# Fitting an antibody to an acidic face of CutA

This site on CutA, a periplasmic divalent cation tolerance protein from Sphingomonadaceae, mixes many acidic side chains with a few aromatic rings. Covering a ring sheds water profitably, but burying a carboxylate is costly unless it finds a new partner. An antibody binding here has to manage both.

The target sequence: MSEKIALVYTLFGSTEEARRVAMILIEEKLIVCANHLAPVVSQYLWEGELVEDQEHPSLFKTSDSNVAATMARLKELHGYDTPAILSWLADRAEPAFDNWVKAQLQRT

The starting antibody Fv: VH: EVQLVESGGGLVQPGGSLRLSCAASGFTLSKYPMNWVRQAPGKGLEWVSWIHKPIDLTYYADSVKGRFTISRDNAKNSLSLQMNSLRDEDTAVYYCARFRVKPSGKFMDVWGQGTTVTVSS VL: DIQMTQSPSSVSASVGDRVTITCRASQGLWTRLAWYQQKPGKAPKFLIYAAAILASGVPSRFSGSGSGTDFTLTISSLQPEDFATYYCLQPGDNSFTFGGGTKVEIK

All structures and outcomes here are computed predictions, and real binding may differ. Numbering is sequential along each chain, with antibody residues marked heavy or light. Each round was compared with the parent, the best design up to that point.

Round 1. With heavy P54V and light T31N, the binder was predicted to hold the target about as firmly, so the parent stayed. The valine kept target L77 but lost E76, while the asparagine preserved the hydrogen bonding to target E52's backbone.

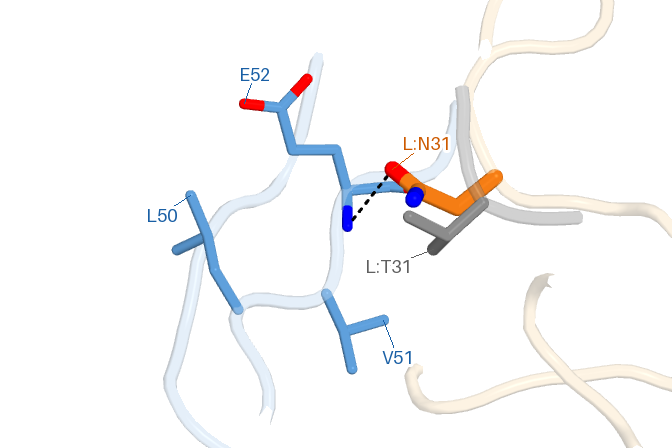
Light T31N near target L50, V51 and E52, with the old side chain gray, the new one orange and target residues blue. Dashes in these pictures mark polar contacts in a single prediction; a bond that most other predictions lack is treated as absent in the text.

Round 2. The binder with light I53V was expected to bind about as avidly as the parent, which was retained. The shorter CDR-L2 side chain still reached target W46, E47 and E49, suggesting that isoleucine's extra carbon added little.

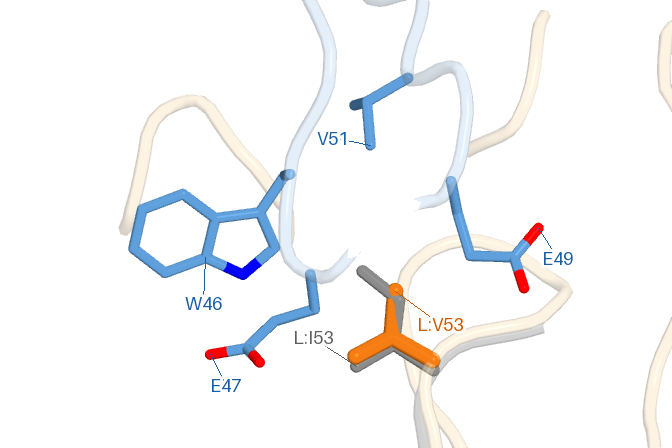
Light I53V near target W46, E47 and E49.

Round 3. Judged against the parent, heavy P103Y improved predicted binding and was carried forward. In CDR-H3, proline had rested against target Y44, E55 and Y80, whereas tyrosine met Y44 and W46. Neighboring heavy S104 gained hydrogen bonds to target Y44 and D53. Aromatic packing and a better-placed serine probably both helped.

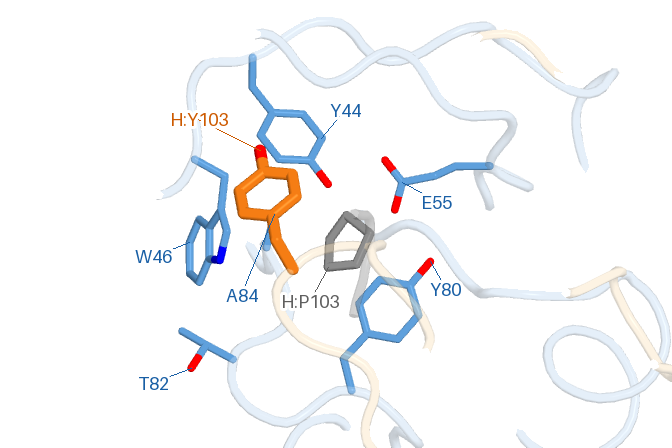
Heavy P103Y near target Y44, W46, E55 and Y80.

Round 4. The computed affinity of the heavy H52N and heavy Y103P variant came out behind, and it was dropped. The asparagine lost histidine's hydrogen bond to target E17. Restoring proline gave up tyrosine's contact with target W46 and the new bonds from heavy S104.

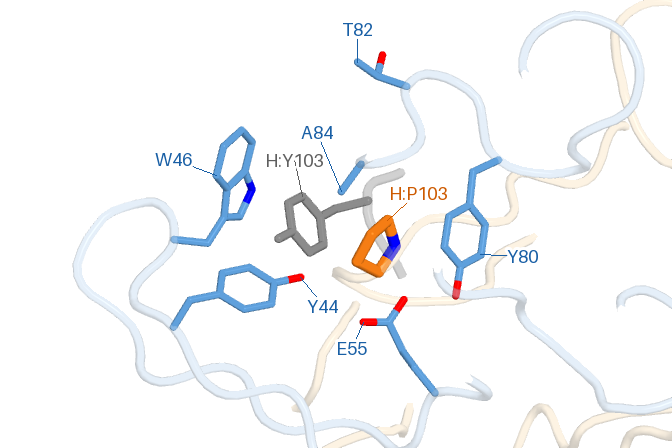
Heavy Y103P near target Y44, W46 and Y80.

Round 5. Heavy Y103P, light W30Y and light A52S together weakened modelled binding and were not kept. Light Y30 added contacts with target D53 and Q54, and light S52 hydrogen-bonded to target E49. These apparently could not offset undoing round 3.

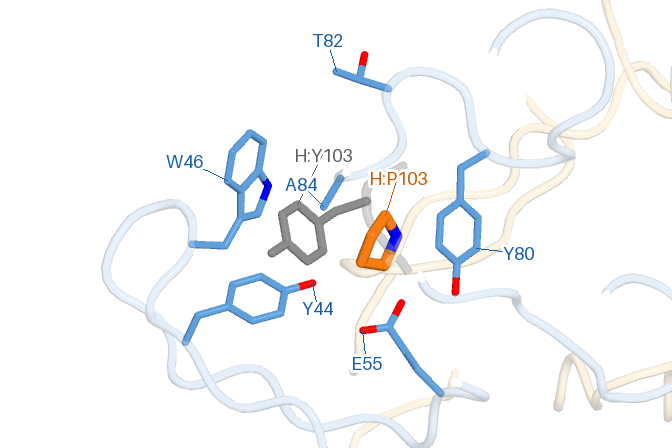
Heavy Y103P beside target Y44, W46 and Y80.

Round 6. Heavy I55Q with heavy V101H was roughly neutral for predicted binding, leaving the parent in place. Glutamine let go of target R20 and L77, though nearby contacts shifted and may have compensated. Histidine kept valine's contact with target Y80 and its main-chain bond to D81, which needs no particular side chain.

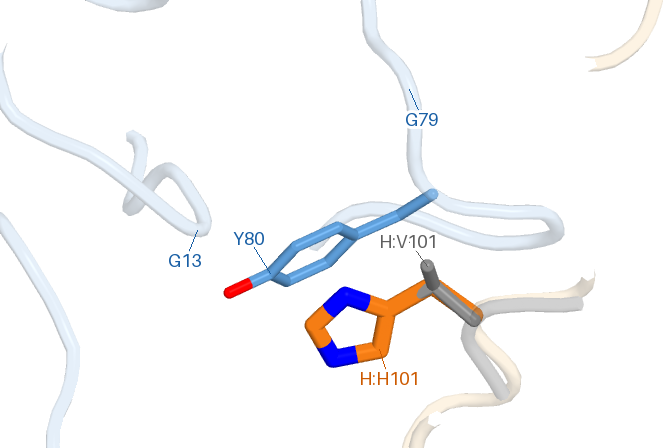
Heavy V101H near target G13, G79 and Y80.

Round 7. With heavy K102R and light R32G, the modelled binder held the target less firmly and was set aside. Glycine erased the CDR-L1 salt bridge to target D53, while heavy R102 only grazed target W46, where lysine had packed. Heavy S104 also lost target D53, so leaving that acid without partners was a plausible cost.

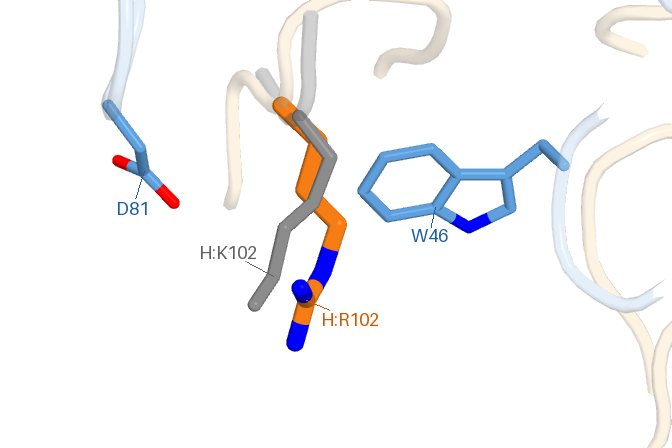
Heavy K102R near target W46 and D81.

Round 8. The binder with heavy I55F, light T31K and light R32K was expected to bind far less avidly than the parent and was discarded. Phenylalanine added contacts with target V21 and I24, and light K32 kept the salt bridge. Light K31, however, lost the hydrogen bonds to target E52's backbone, a likely contributor that was never tested alone.

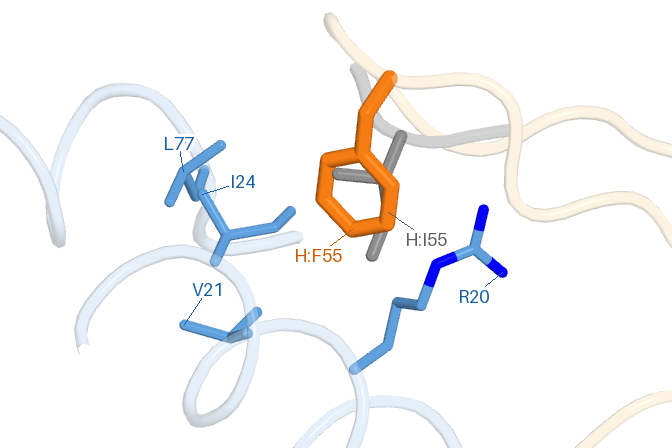
Heavy I55F near target R20, V21, I24 and L77.

Round 9. Judged against the parent, heavy Y59R, light R32H and light I53L greatly diminished predicted binding and were dropped. Heavy R59 gained a salt bridge to target E16, but histidine replaced the one to target D53 with a hydrogen bond, and leucine lost target E47. Heavy S104's side-chain bonds also vanished, again suggesting trouble around target D53.

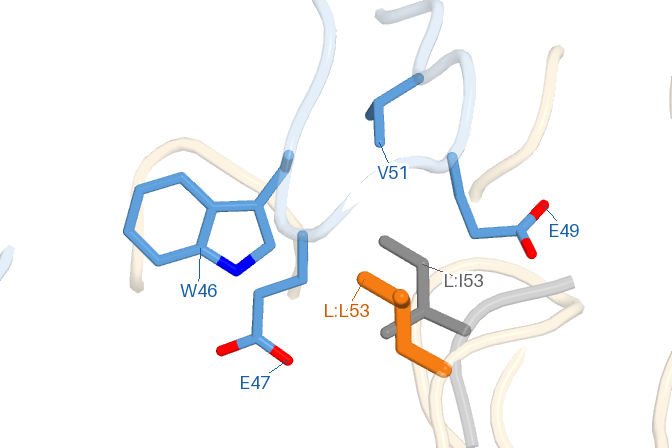
Light I53L near target W46, E47 and E49.

Round 10. The computed affinity of the heavy S104T variant came out about even, so serine stayed. Threonine also carries a hydroxyl and kept the bonds to target Y44 and D53, which probably explains the tie. Added contact with target Y80 brought no evident gain.

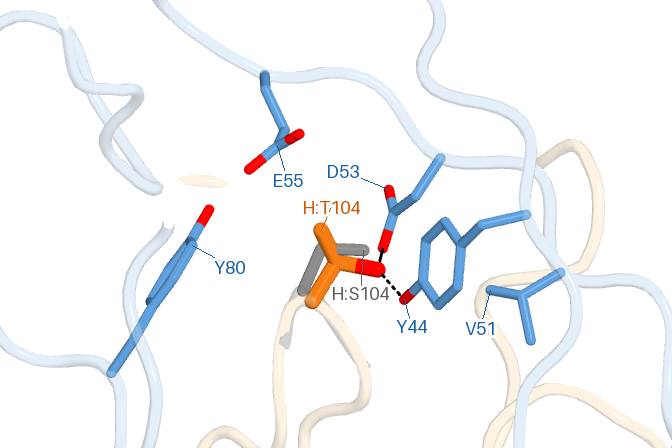
Heavy S104T near target Y44, D53, E55 and Y80.

Round 11. Heavy Y59W and heavy K102P together strengthened modelled binding, making a new parent. Proline still lay against target W46 and gained a main-chain hydrogen bond with T82, while heavy Y103 reached target A84. Tryptophan only brushed target E16, where tyrosine had packed. Proline may have settled the loop, but the two edits' effects could not be separated.

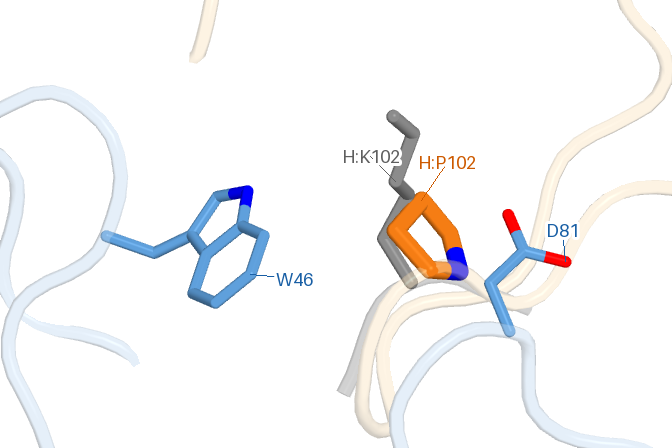
Heavy K102P near target W46 and D81.

Round 12. Heavy Y103V with light R32N was unfavorable for predicted binding, and neither was kept. Valine still touched target Y44 and W46 but lost A84, and uncharged asparagine could not form the salt bridge to target D53. The missing ring, the missing charge or both could have been responsible.

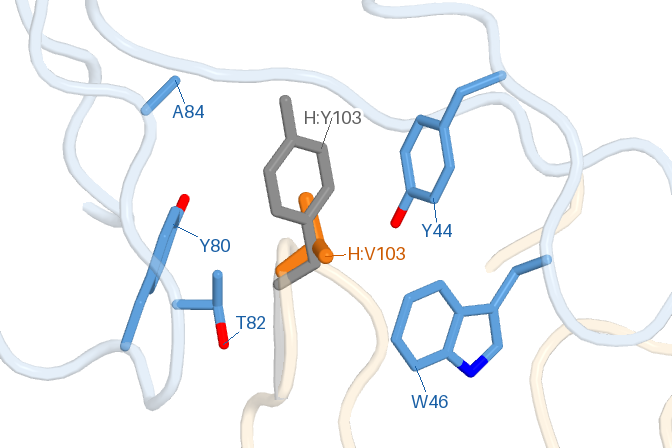
Heavy Y103V near target Y44, W46 and A84.

Round 13. With heavy V101T and light D93S, the binder was predicted to hold on about as firmly, and the parent stood. Threonine kept valine's contacts and added a hydrogen bond to target G79's backbone. In CDR-L3, serine exchanged a bond to target H56 for one to G13's backbone, seemingly an even trade.

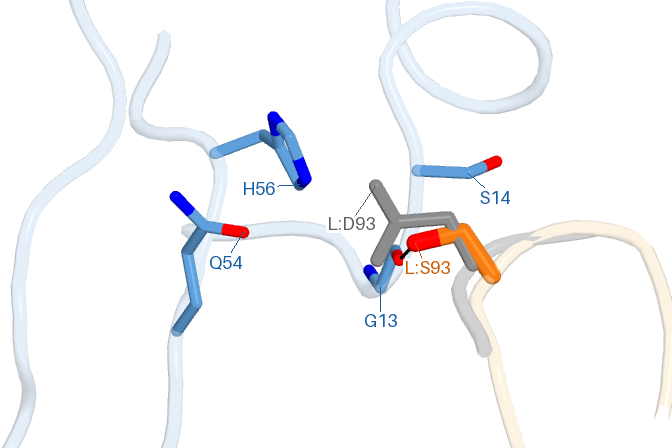
Light D93S near target G13, S14 and H56.

Round 14. The binder with heavy P54V, heavy G105P and light W30Y was expected to bind more avidly, and it became the parent. Tyrosine kept tryptophan's contacts with target V41 and E52 and added D53 and Q54, while valine kept target L77 but lost E76. Like the glycine before it, heavy P105 hardly met the target, so any benefit may have come from stiffening the loop. No single edit could be credited.

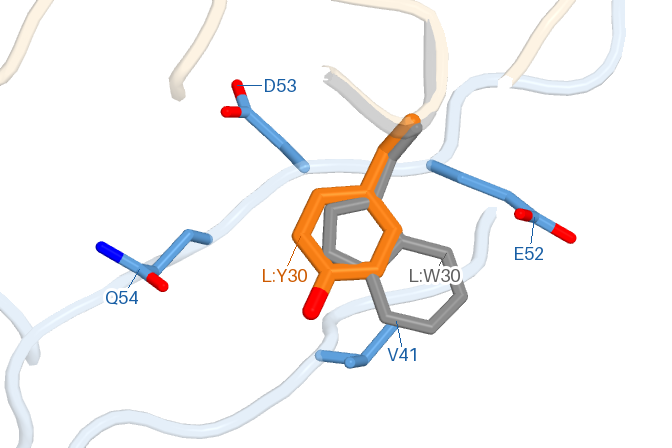
Light W30Y near target V41, E52, D53 and Q54.

Round 15. Judged against the parent, heavy K106R and light D93S made little difference to predicted binding and were not adopted. Arginine lost lysine's hydrogen bond to target G13's backbone. Serine left target H56 and bonded to that same glycine, perhaps compensating.

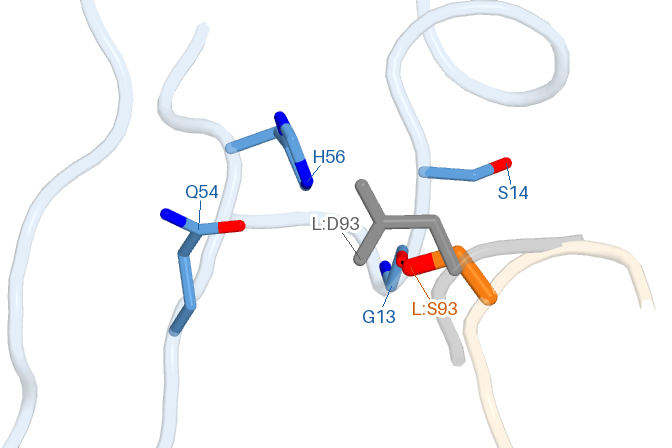
Light D93S beside target G13, S14 and H56.

Round 16. The computed affinity of the light Y49F variant came out about level, so the parent remained. This framework position lost its hydrogen bond to target W46 but kept its packing there, suggesting that the hydroxyl was dispensable.

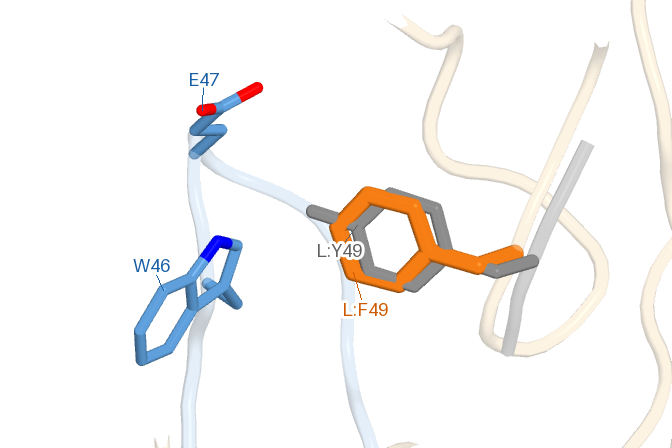
Light Y49F near target W46 and E47.

Round 17. Heavy H52L, heavy I55R and light T31L together sharply weakened modelled binding and were discarded. The leucines removed side-chain hydrogen bonds to target E17 and to target E52's backbone, although the main-chain pairing with E52 survived. Arginine gave up packing against target R20, I24 and L77 and brought its positive charge close to target R73. Each change may have contributed.

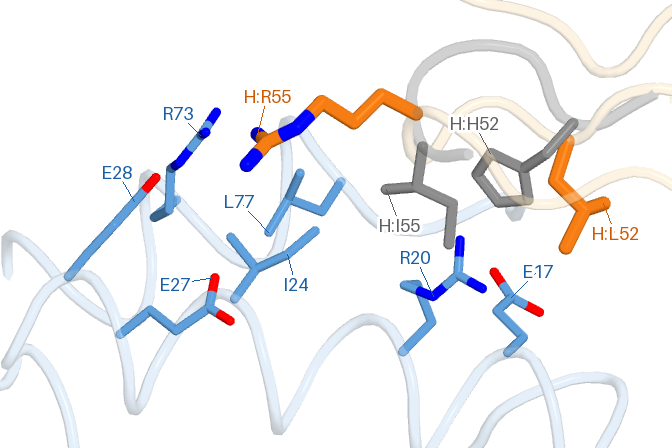
Heavy I55R and heavy H52L near target E17, R20, I24, R73 and L77.

The best design overall came from round 14 and was predicted to bind far better than the start. It carried heavy P54V, Y59W, K102P, P103Y and G105P, plus light W30Y.

Its sequence: VH: EVQLVESGGGLVQPGGSLRLSCAASGFTLSKYPMNWVRQAPGKGLEWVSWIHKVIDLTWYADSVKGRFTISRDNAKNSLSLQMNSLRDEDTAVYYCARFRVPYSPKFMDVWGQGTTVTVSS VL: DIQMTQSPSSVSASVGDRVTITCRASQGLYTRLAWYQQKPGKAPKFLIYAAAILASGVPSRFSGSGSGTDFTLTISSLQPEDFATYYCLQPGDNSFTFGGGTKVEIK

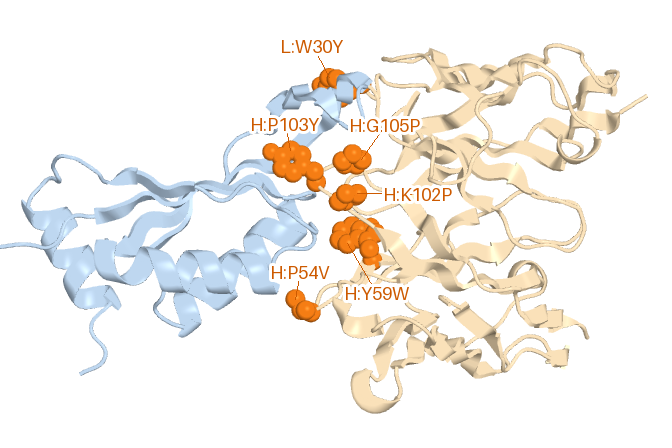
The final complex, with the target pale blue, the binder pale orange and side chains that differ from the start as orange spheres.

What does this target want from a binder? Most clearly, the predictions favor tyrosine at heavy 103, against target Y44 and W46, the only gain traced to a single edit. Beside it, they accept serine or threonine at heavy 104 to bond with target Y44 and D53. They also favor arginine at light 32 opposite target D53. Every variant replacing it fared worse, even with lysine, though each carried other edits.

The favored designs pair main chains as well: light 31 with target E52, heavy 101 with target D81, and heavy 102 with target T82. Small polar threonine or asparagine suits light 31, while heavy 101 tolerates valine, histidine or threonine. Prolines at heavy 102 and 105, valine at heavy 54, tryptophan at heavy 59 and tyrosine at light 30 are supported only in combination. Light 49, 53 and 93 allow modest changes.

The predictions argue against proline at heavy 103. With less certainty, because the edits came in groups, they also disfavor valine there, lysine or leucine at light 31, losing the bond from heavy H52 to target E17, and placing a positive charge at heavy 55 beside target R73.